# A minibinder interface on a Mycolicibacterium sensor domain-containing protein

A tryptophan on one of the target's strands lay against side chains from neighbouring binder strands, in a site that combined aromatic residues with polar and acidic loops. The target was a sensor domain-containing protein from Mycolicibacterium, and the sequence used may cover just one domain. All structures and binding effects described here were predicted by computation, and none is an experimental finding.

Target sequence: MLSPEQINAAMAAGGMAVSGTDSHMSDDSGTMAPRECLAVDGAAQAPVYADSGFTDEQEMTLSEPDVIAHYAKQAVVRFVDADQAKAFYDASVRQWPACKRYTHTQTGTNWEAGPISTDGGVLSLITTQTNAQAGGWACGRALSANNNIVVDVNTCSAKPADSAVNIVKQISARIDAPPIVS

Starting binder: VEASPVFQSDKFLFVELPSGIIVKIDADPDYFPGVIALLRANPEVSTPKEAKRLVKKWLREKEQ

Folding the sequences together gives this model.
């Protein structure tokens, strides 16, 4: 998990604070359609990880406490072994491109999913709200597998850019790195 | 400009107020259409504190 300082730096923000922590995945499948876009719409979704072989999950959400400009969710998901984590990553690379458009059903917001990238072993895309206000609203999604750990990140703002990818890379570097000697 | 949804999850809603600021509303998704309608009916509500207070009062009335 990255600290609030690291998350703010990655999103070019200054006021994001922890808004929630959990060791159980969310399930947004009842609040969006179609279901094949669930993995693209949100990080660490329980139906997406069902039957994947994961054993544990930890997540943290961050946003500004009052006036919202940024949202971030960082999740780490442990699997029985590296092969199962990689299998989940590989399945995600196949599944995410099938999602082109989706809707948040209670509010009627419409979203378009951009093309995937797997650059540097990080699966990513940008989702964009098509009827966003003047400043716009979009979300970066990023996913990686490192050893038996899947890192799953969602970052939203008017311009998320590569913030989700950068957060995944920083978390992954901490998972893979030997103890640092100063 | 009227209150408009920006983002939702299974636990919260981000809504842009007529003032142009975005606020987080914690509620069950079943209430999100009602929250949007409430804020649209009260366009003078333009701060996070006022919006959250109004919605919280409304939610208590719905839950009895």

The 64-residue binder had three strands followed by two helices. Its V6, F7 and F14 met that tryptophan, target W137, while its third strand made a backbone hydrogen bond with target I68. Each candidate was made from the template, meaning the best design up to that point, and was compared with it.

## The Q133 and I68 loops

The first candidate combined E16L in strand 2 with K52N in helix 2. Binder E16 had rested against target Q133, and K52 had hydrogen-bonded to the backbone of target P65. Predicted affinity held about level, so the template stayed. L16 touched target Q133 and A134, whereas N52 had no lasting contact. A small gain may have offset a small loss, or neither contact mattered much.

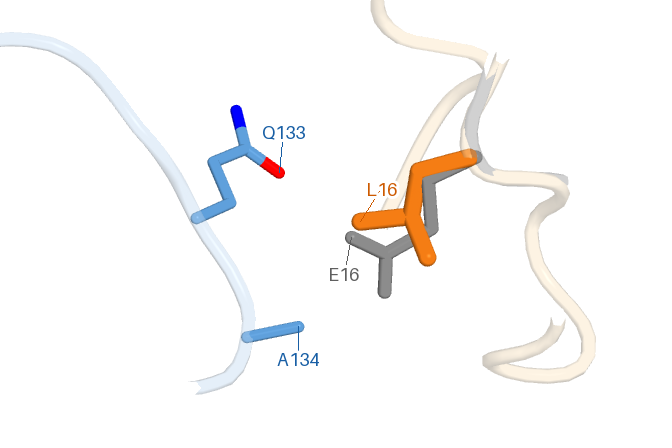
E16L is shown beside target Q133 and A134, with the old side chain in gray, the new one in orange and target residues in blue. These views use one predicted model apiece and draw its polar contacts as dashes; the text counts only contacts that most of the models share.

Next came S9T, at a loop position that grazed target D28 and T31, and K24R, at a strand 3 position lying against target I68. Predicted affinity rose, and this candidate became the template. Both new residues kept their predecessors' contacts. Elsewhere, binder Q8 exchanged a hydrogen bond to the backbone of target T31 for one to that of Q106, binder K11 lost its salt bridge with target D22, and E16 eased away from target Q133. These mixed changes did not explain the rise.

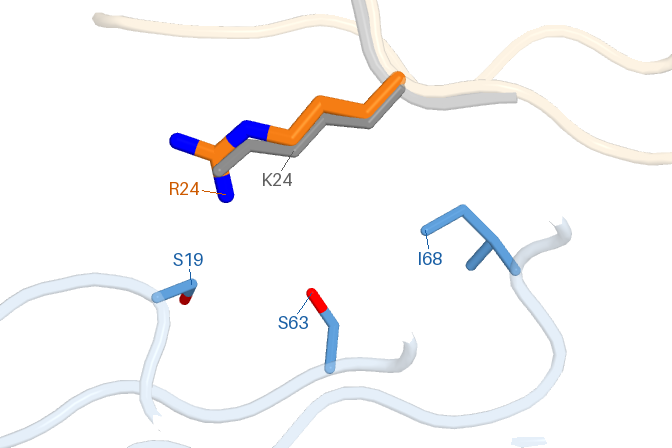
K24R is shown with target S19, S63 and I68.

S4R replaced a strand 1 serine that touched and hydrogen-bonded to target Q133, while I21V shortened a strand 3 side chain resting on target V67. With little change in predicted affinity, neither edit was kept. R4 touched Q133 without the hydrogen bond, V21 still reached V67, and the backbone of binder V6 gained a bond to target Q129. The serine's bond therefore seemed replaceable.

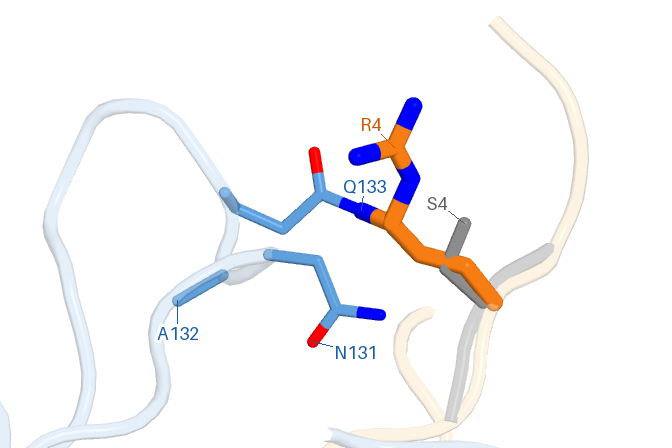
S4R appears alongside target N131, A132 and Q133.

Another candidate paired V6A with E16D. Binder V6, in strand 1, had leaned on target W137, and E16 had only brushed target Q133 and A134. Predicted affinity fell, leaving the template unchanged. A6 scarcely reached W137, D16 remained peripheral, and binder Q8 lost its bond to the backbone of target Q106. Reduced nonpolar contact with the tryptophan was a plausible cause, although E16D could have contributed.

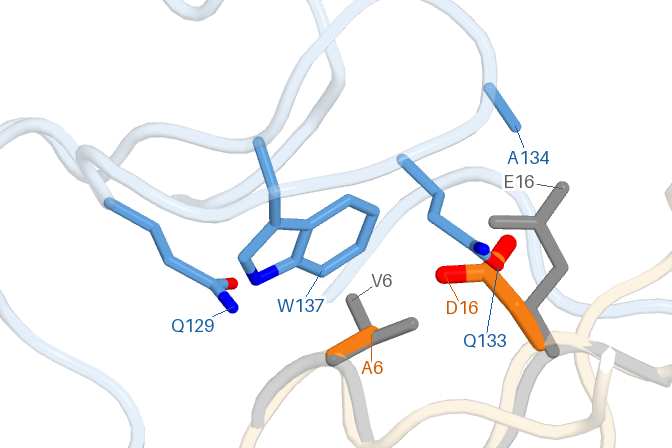
V6A and E16D are drawn with target Q129, Q133, A134 and W137.

## The T107 and D28 loops

Q8I was tested with I22V. Binder Q8, in strand 1, had lain against target H104 and T107 and hydrogen-bonded to the side chains and backbones of Q106 and T107. Binder I22 had supplied strand 3's backbone bond to target I68 and touched both I68 and W137. Predicted affinity was essentially unchanged, and the edits were set aside. I8 gave up the hydrogen bonds but fitted against target T31, H104 and T107, suggesting that nonpolar contact could stand in for them. V22 retained the backbone bond but no longer reached W137.

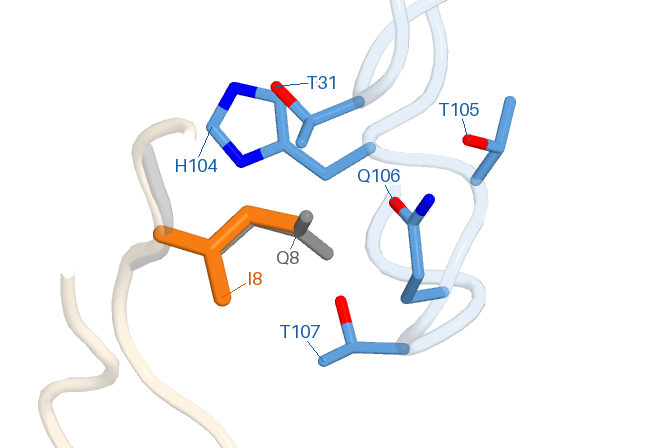
Q8I is shown among target T31, H104, T105, Q106 and T107.

The following candidate carried D10H and F14Y. Binder loop residue D10 had touched target D27 and bonded through its backbone to D28, placing two negative charges close together. F14, in strand 2, had contacted target I68, Y71 and W137. Predicted affinity stayed about where it was, as did the template. H10 added a hydrogen bond to D28 and touched target S26, while Y14 preserved the ring's contacts. Binder F7 lost contact with target C139, so any relief of charge repulsion may have been offset.

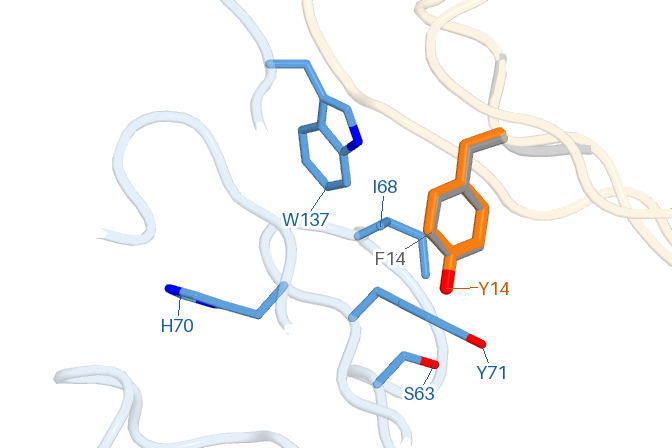
F14Y is drawn with target S63, I68, H70, Y71 and W137.

D10S changed the same aspartate beside target D27 and D28, this time with E63R at a helix 2 position lacking stable target contact. The pair raised predicted affinity and was carried forward. S10 kept the backbone bond to D28, added another hydrogen bond and nestled against that residue, while R63 stayed off the interface. A small neutral hydroxyl probably suited the acidic loop better than a carboxylate, though both edits also made the binder's net charge more positive.

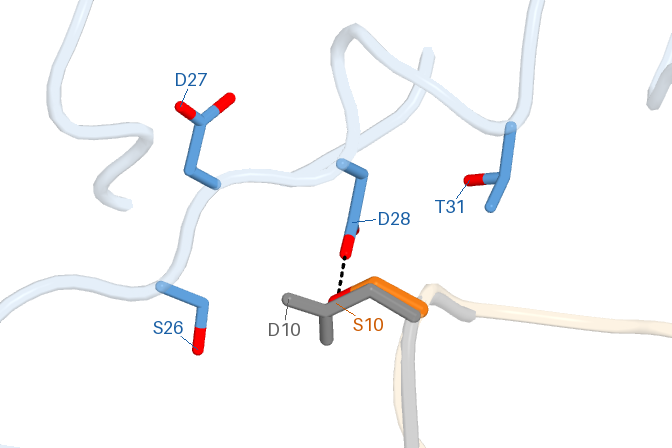
D10S appears with target S26, D27, D28 and T31.

## W137 and the Q133 rim

E2H, near the binder's N terminus, and E16Y replaced glutamates that had skimmed target Q133 and, in the case of E16, A134. No appreciable change in predicted affinity followed, and the template was retained. H2 remained marginal, while Y16 lay against both target residues and hydrogen-bonded to the Q133 backbone. As with leucine at position 16, extra contact at this rim appeared to add little.

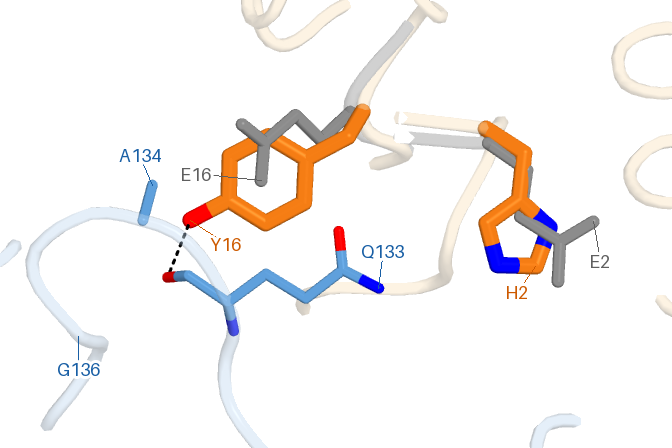
E16Y and E2H are shown with target Q133, A134 and G136.

V6S and F14L altered two binder residues that had touched target W137, with F14 also meeting I68 and Y71. Predicted affinity fell, and both edits were discarded. S6 made only glancing contact, and L14 kept I68 and W137 but lost Y71. A new hydrogen bond from binder R24 to target S19 evidently did not compensate. Thinner coverage of the target's aromatic rings was the likely cost, but the two edits' shares could not be separated.

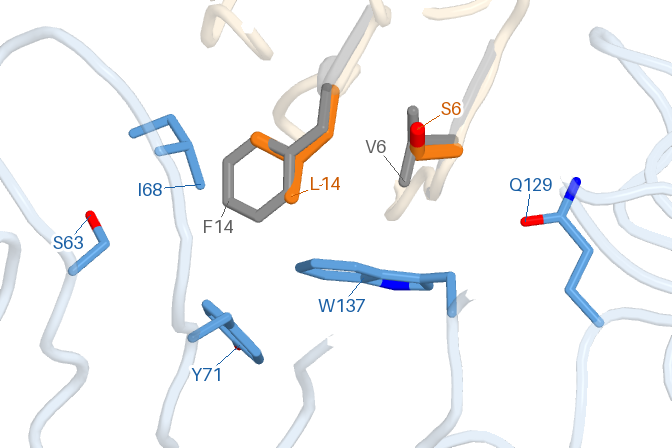
F14L and V6S are drawn with target S63, I68, Y71, Q129 and W137.

V1G removed the N-terminal side chain, which had grazed target Q133, and V35I enlarged a helix 1 residue with no persistent target contact. Predicted affinity rose sharply, making this the new template. Neither G1 nor I35 formed a stable contact with the target, so the interface offered no explanation. A freer terminus or better packing within the binder was conceivable, but neither was demonstrated.

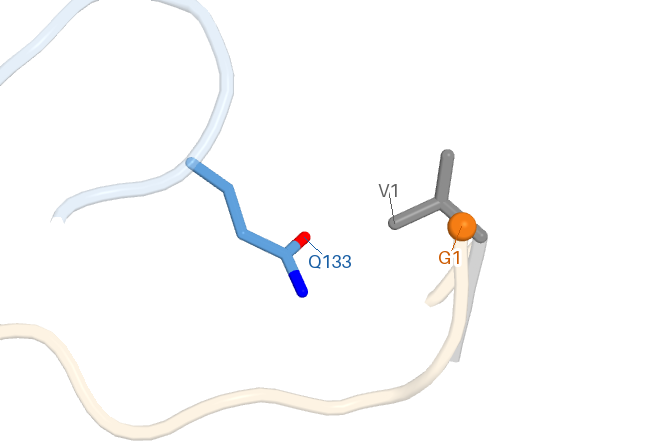
V1G is shown with target Q133.

## Around D28 and T31

S10D restored the aspartate where serine had touched and hydrogen-bonded to target D28, and I22V again shortened the residue contacting target I68 and W137. Predicted affinity fell, so the template kept S10 and I22. D10 retained its backbone bond but brought like charges together again, and V22 lost W137. Because I22V had been tolerated alongside Q8I, losing serine's fit and restoring repulsion seemed the likelier cause.

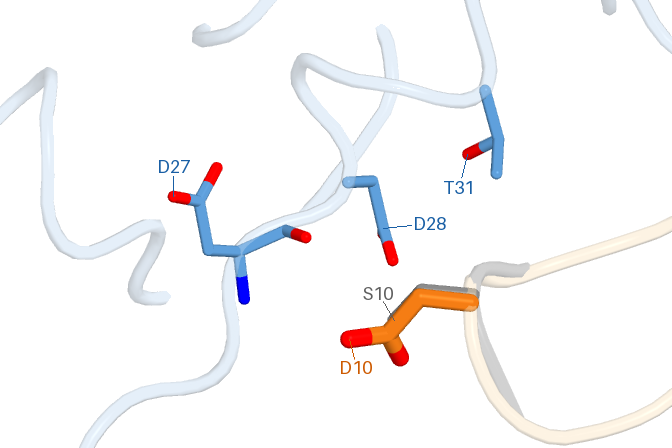
S10D appears beside target D27, D28 and T31.

Q8R replaced the glutamine that touched target H104 and bonded to Q106 and T107, while E16D shortened the side chain skirting target Q133 and A134. The result was a fall in predicted affinity, and the candidate was dropped. R8 formed a salt bridge with target D41 and hydrogen bonds to D28 and T31, but lost those to Q106 and T107. Binder F7, S10 and P29 also lost packing against target H104, D28 and Q106, respectively. Accommodating the long arginine may have disturbed its neighbours, although E16D, present in an earlier fall too, could not be cleared.

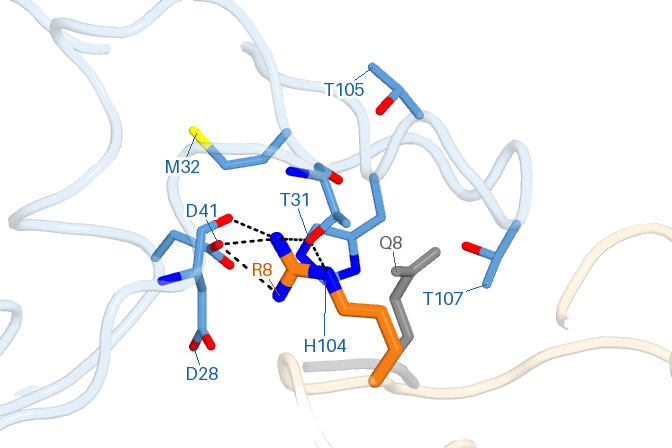
Q8R is shown with target residues including D28, T31, D41, H104 and T107.

## I68 and the aromatic pocket

L13N, in strand 2, was combined with R24T. Binder L13 had hardly touched target T107, and R24 had rested on target I68. Predicted affinity fell steeply, and the template stood. No reliable bound arrangement emerged, so new contacts could not be assigned. A polar asparagine might have destabilised the binder's fold, or threonine might have been too short to replace arginine.

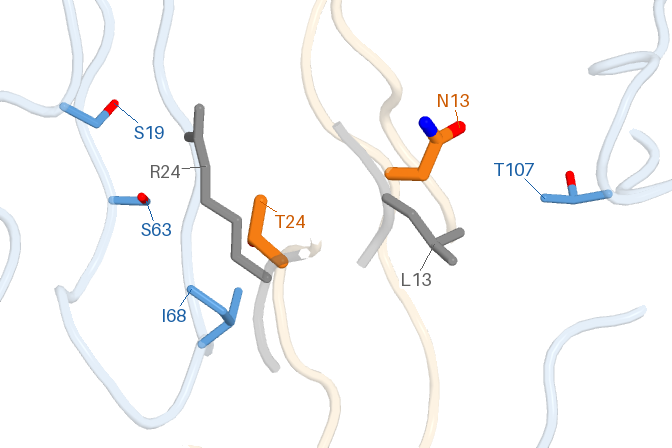
R24T and L13N are laid onto the earlier design's pose, with target S19, S63, I68 and T107.

V6A was then paired with R24L, changing residues that had lain against target W137 and I68, respectively. The fall in predicted affinity was large, and neither edit was adopted. L24 still touched I68, but A6 again made little contact with W137. Every candidate that replaced V6 had now fared worse, as had both that replaced R24. This suggested a need for nonpolar bulk at position 6 and a long basic side chain at 24, though neither was tested alone.

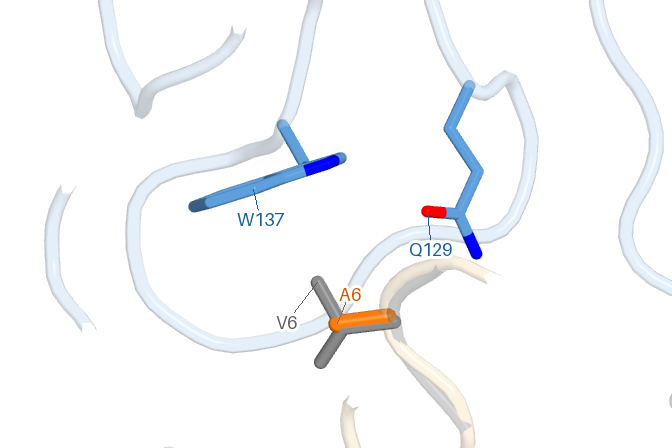
V6A is drawn with target Q129 and W137.

F7L came with I22M. Binder F7, in strand 1, had filled a pocket of target Y71, H104, W111, W137, C139 and C156, while I22 had contacted target I68 and W137. Predicted affinity barely moved, and the template remained. L7 reached only Y71 and W111, and M22 preserved isoleucine's contacts. New backbone hydrogen bonds, from binder P5 and V6 to target Q129 and from binder Q8 to target H104, may have made up for the emptier pocket.

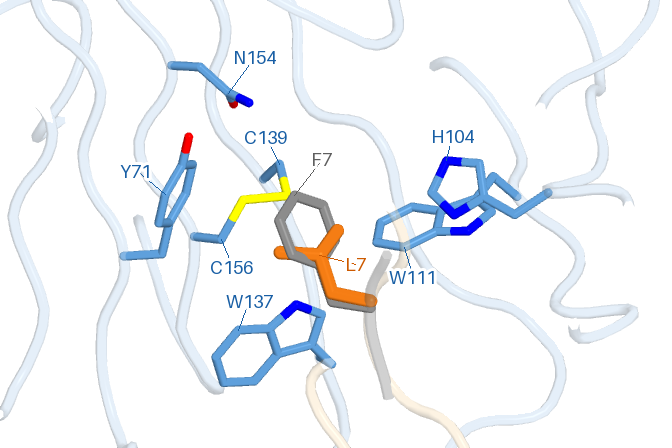
F7L is shown among target Y71, H104, W111, W137, C139, N154 and C156.

## The whole interface

The best design was the template established by V1G and V35I, which also carried S9T, K24R, D10S and E63R. Its predicted affinity had risen far above that of the starting binder, and its interface was modelled with confidence.

Final binder: GEASPVFQTSKFLFVELPSGIIVRIDADPDYFPGIIALLRANPEVSTPKEAKRLVKKWLREKRQ

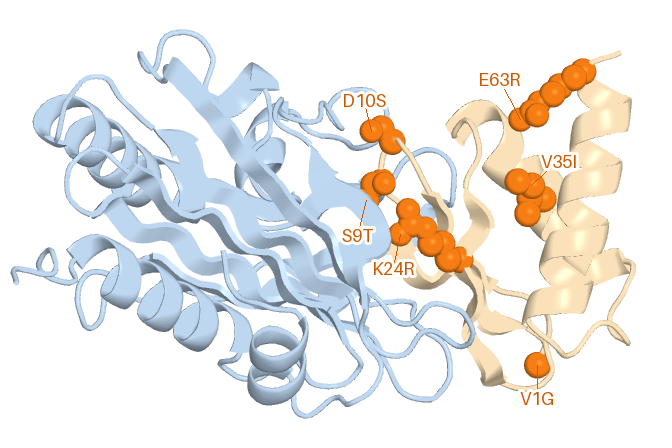
The final complex is shown with the target in pale blue, the binder in pale orange and side chains that differ from the start as orange spheres.

The predictions favored a nonpolar binder face over target W137, Y71 and I68, with valine at position 6, an aromatic ring at 14, phenylalanine or leucine at 7, and a hydrophobic residue at 22 whose backbone bonded to I68. Glutamine or isoleucine served at binder position 8 beside target H104 and T107, while binder P29, F32, P33 and I36 covered the Q106 and T107 loop but were never varied. Serine was preferred at position 10 next to target D28, and arginine at 24 against I68. Binder G1 and I35 were favored as a pair, for reasons the contacts did not reveal.

Because edits always came in pairs, the cautions remained inferences. The predictions disfavored small side chains at binder position 6, an acid at 10, Q8R together with E16D, and replacing R24 alongside L13N or V6A. Added contact around target Q133 brought no clear rise in predicted affinity.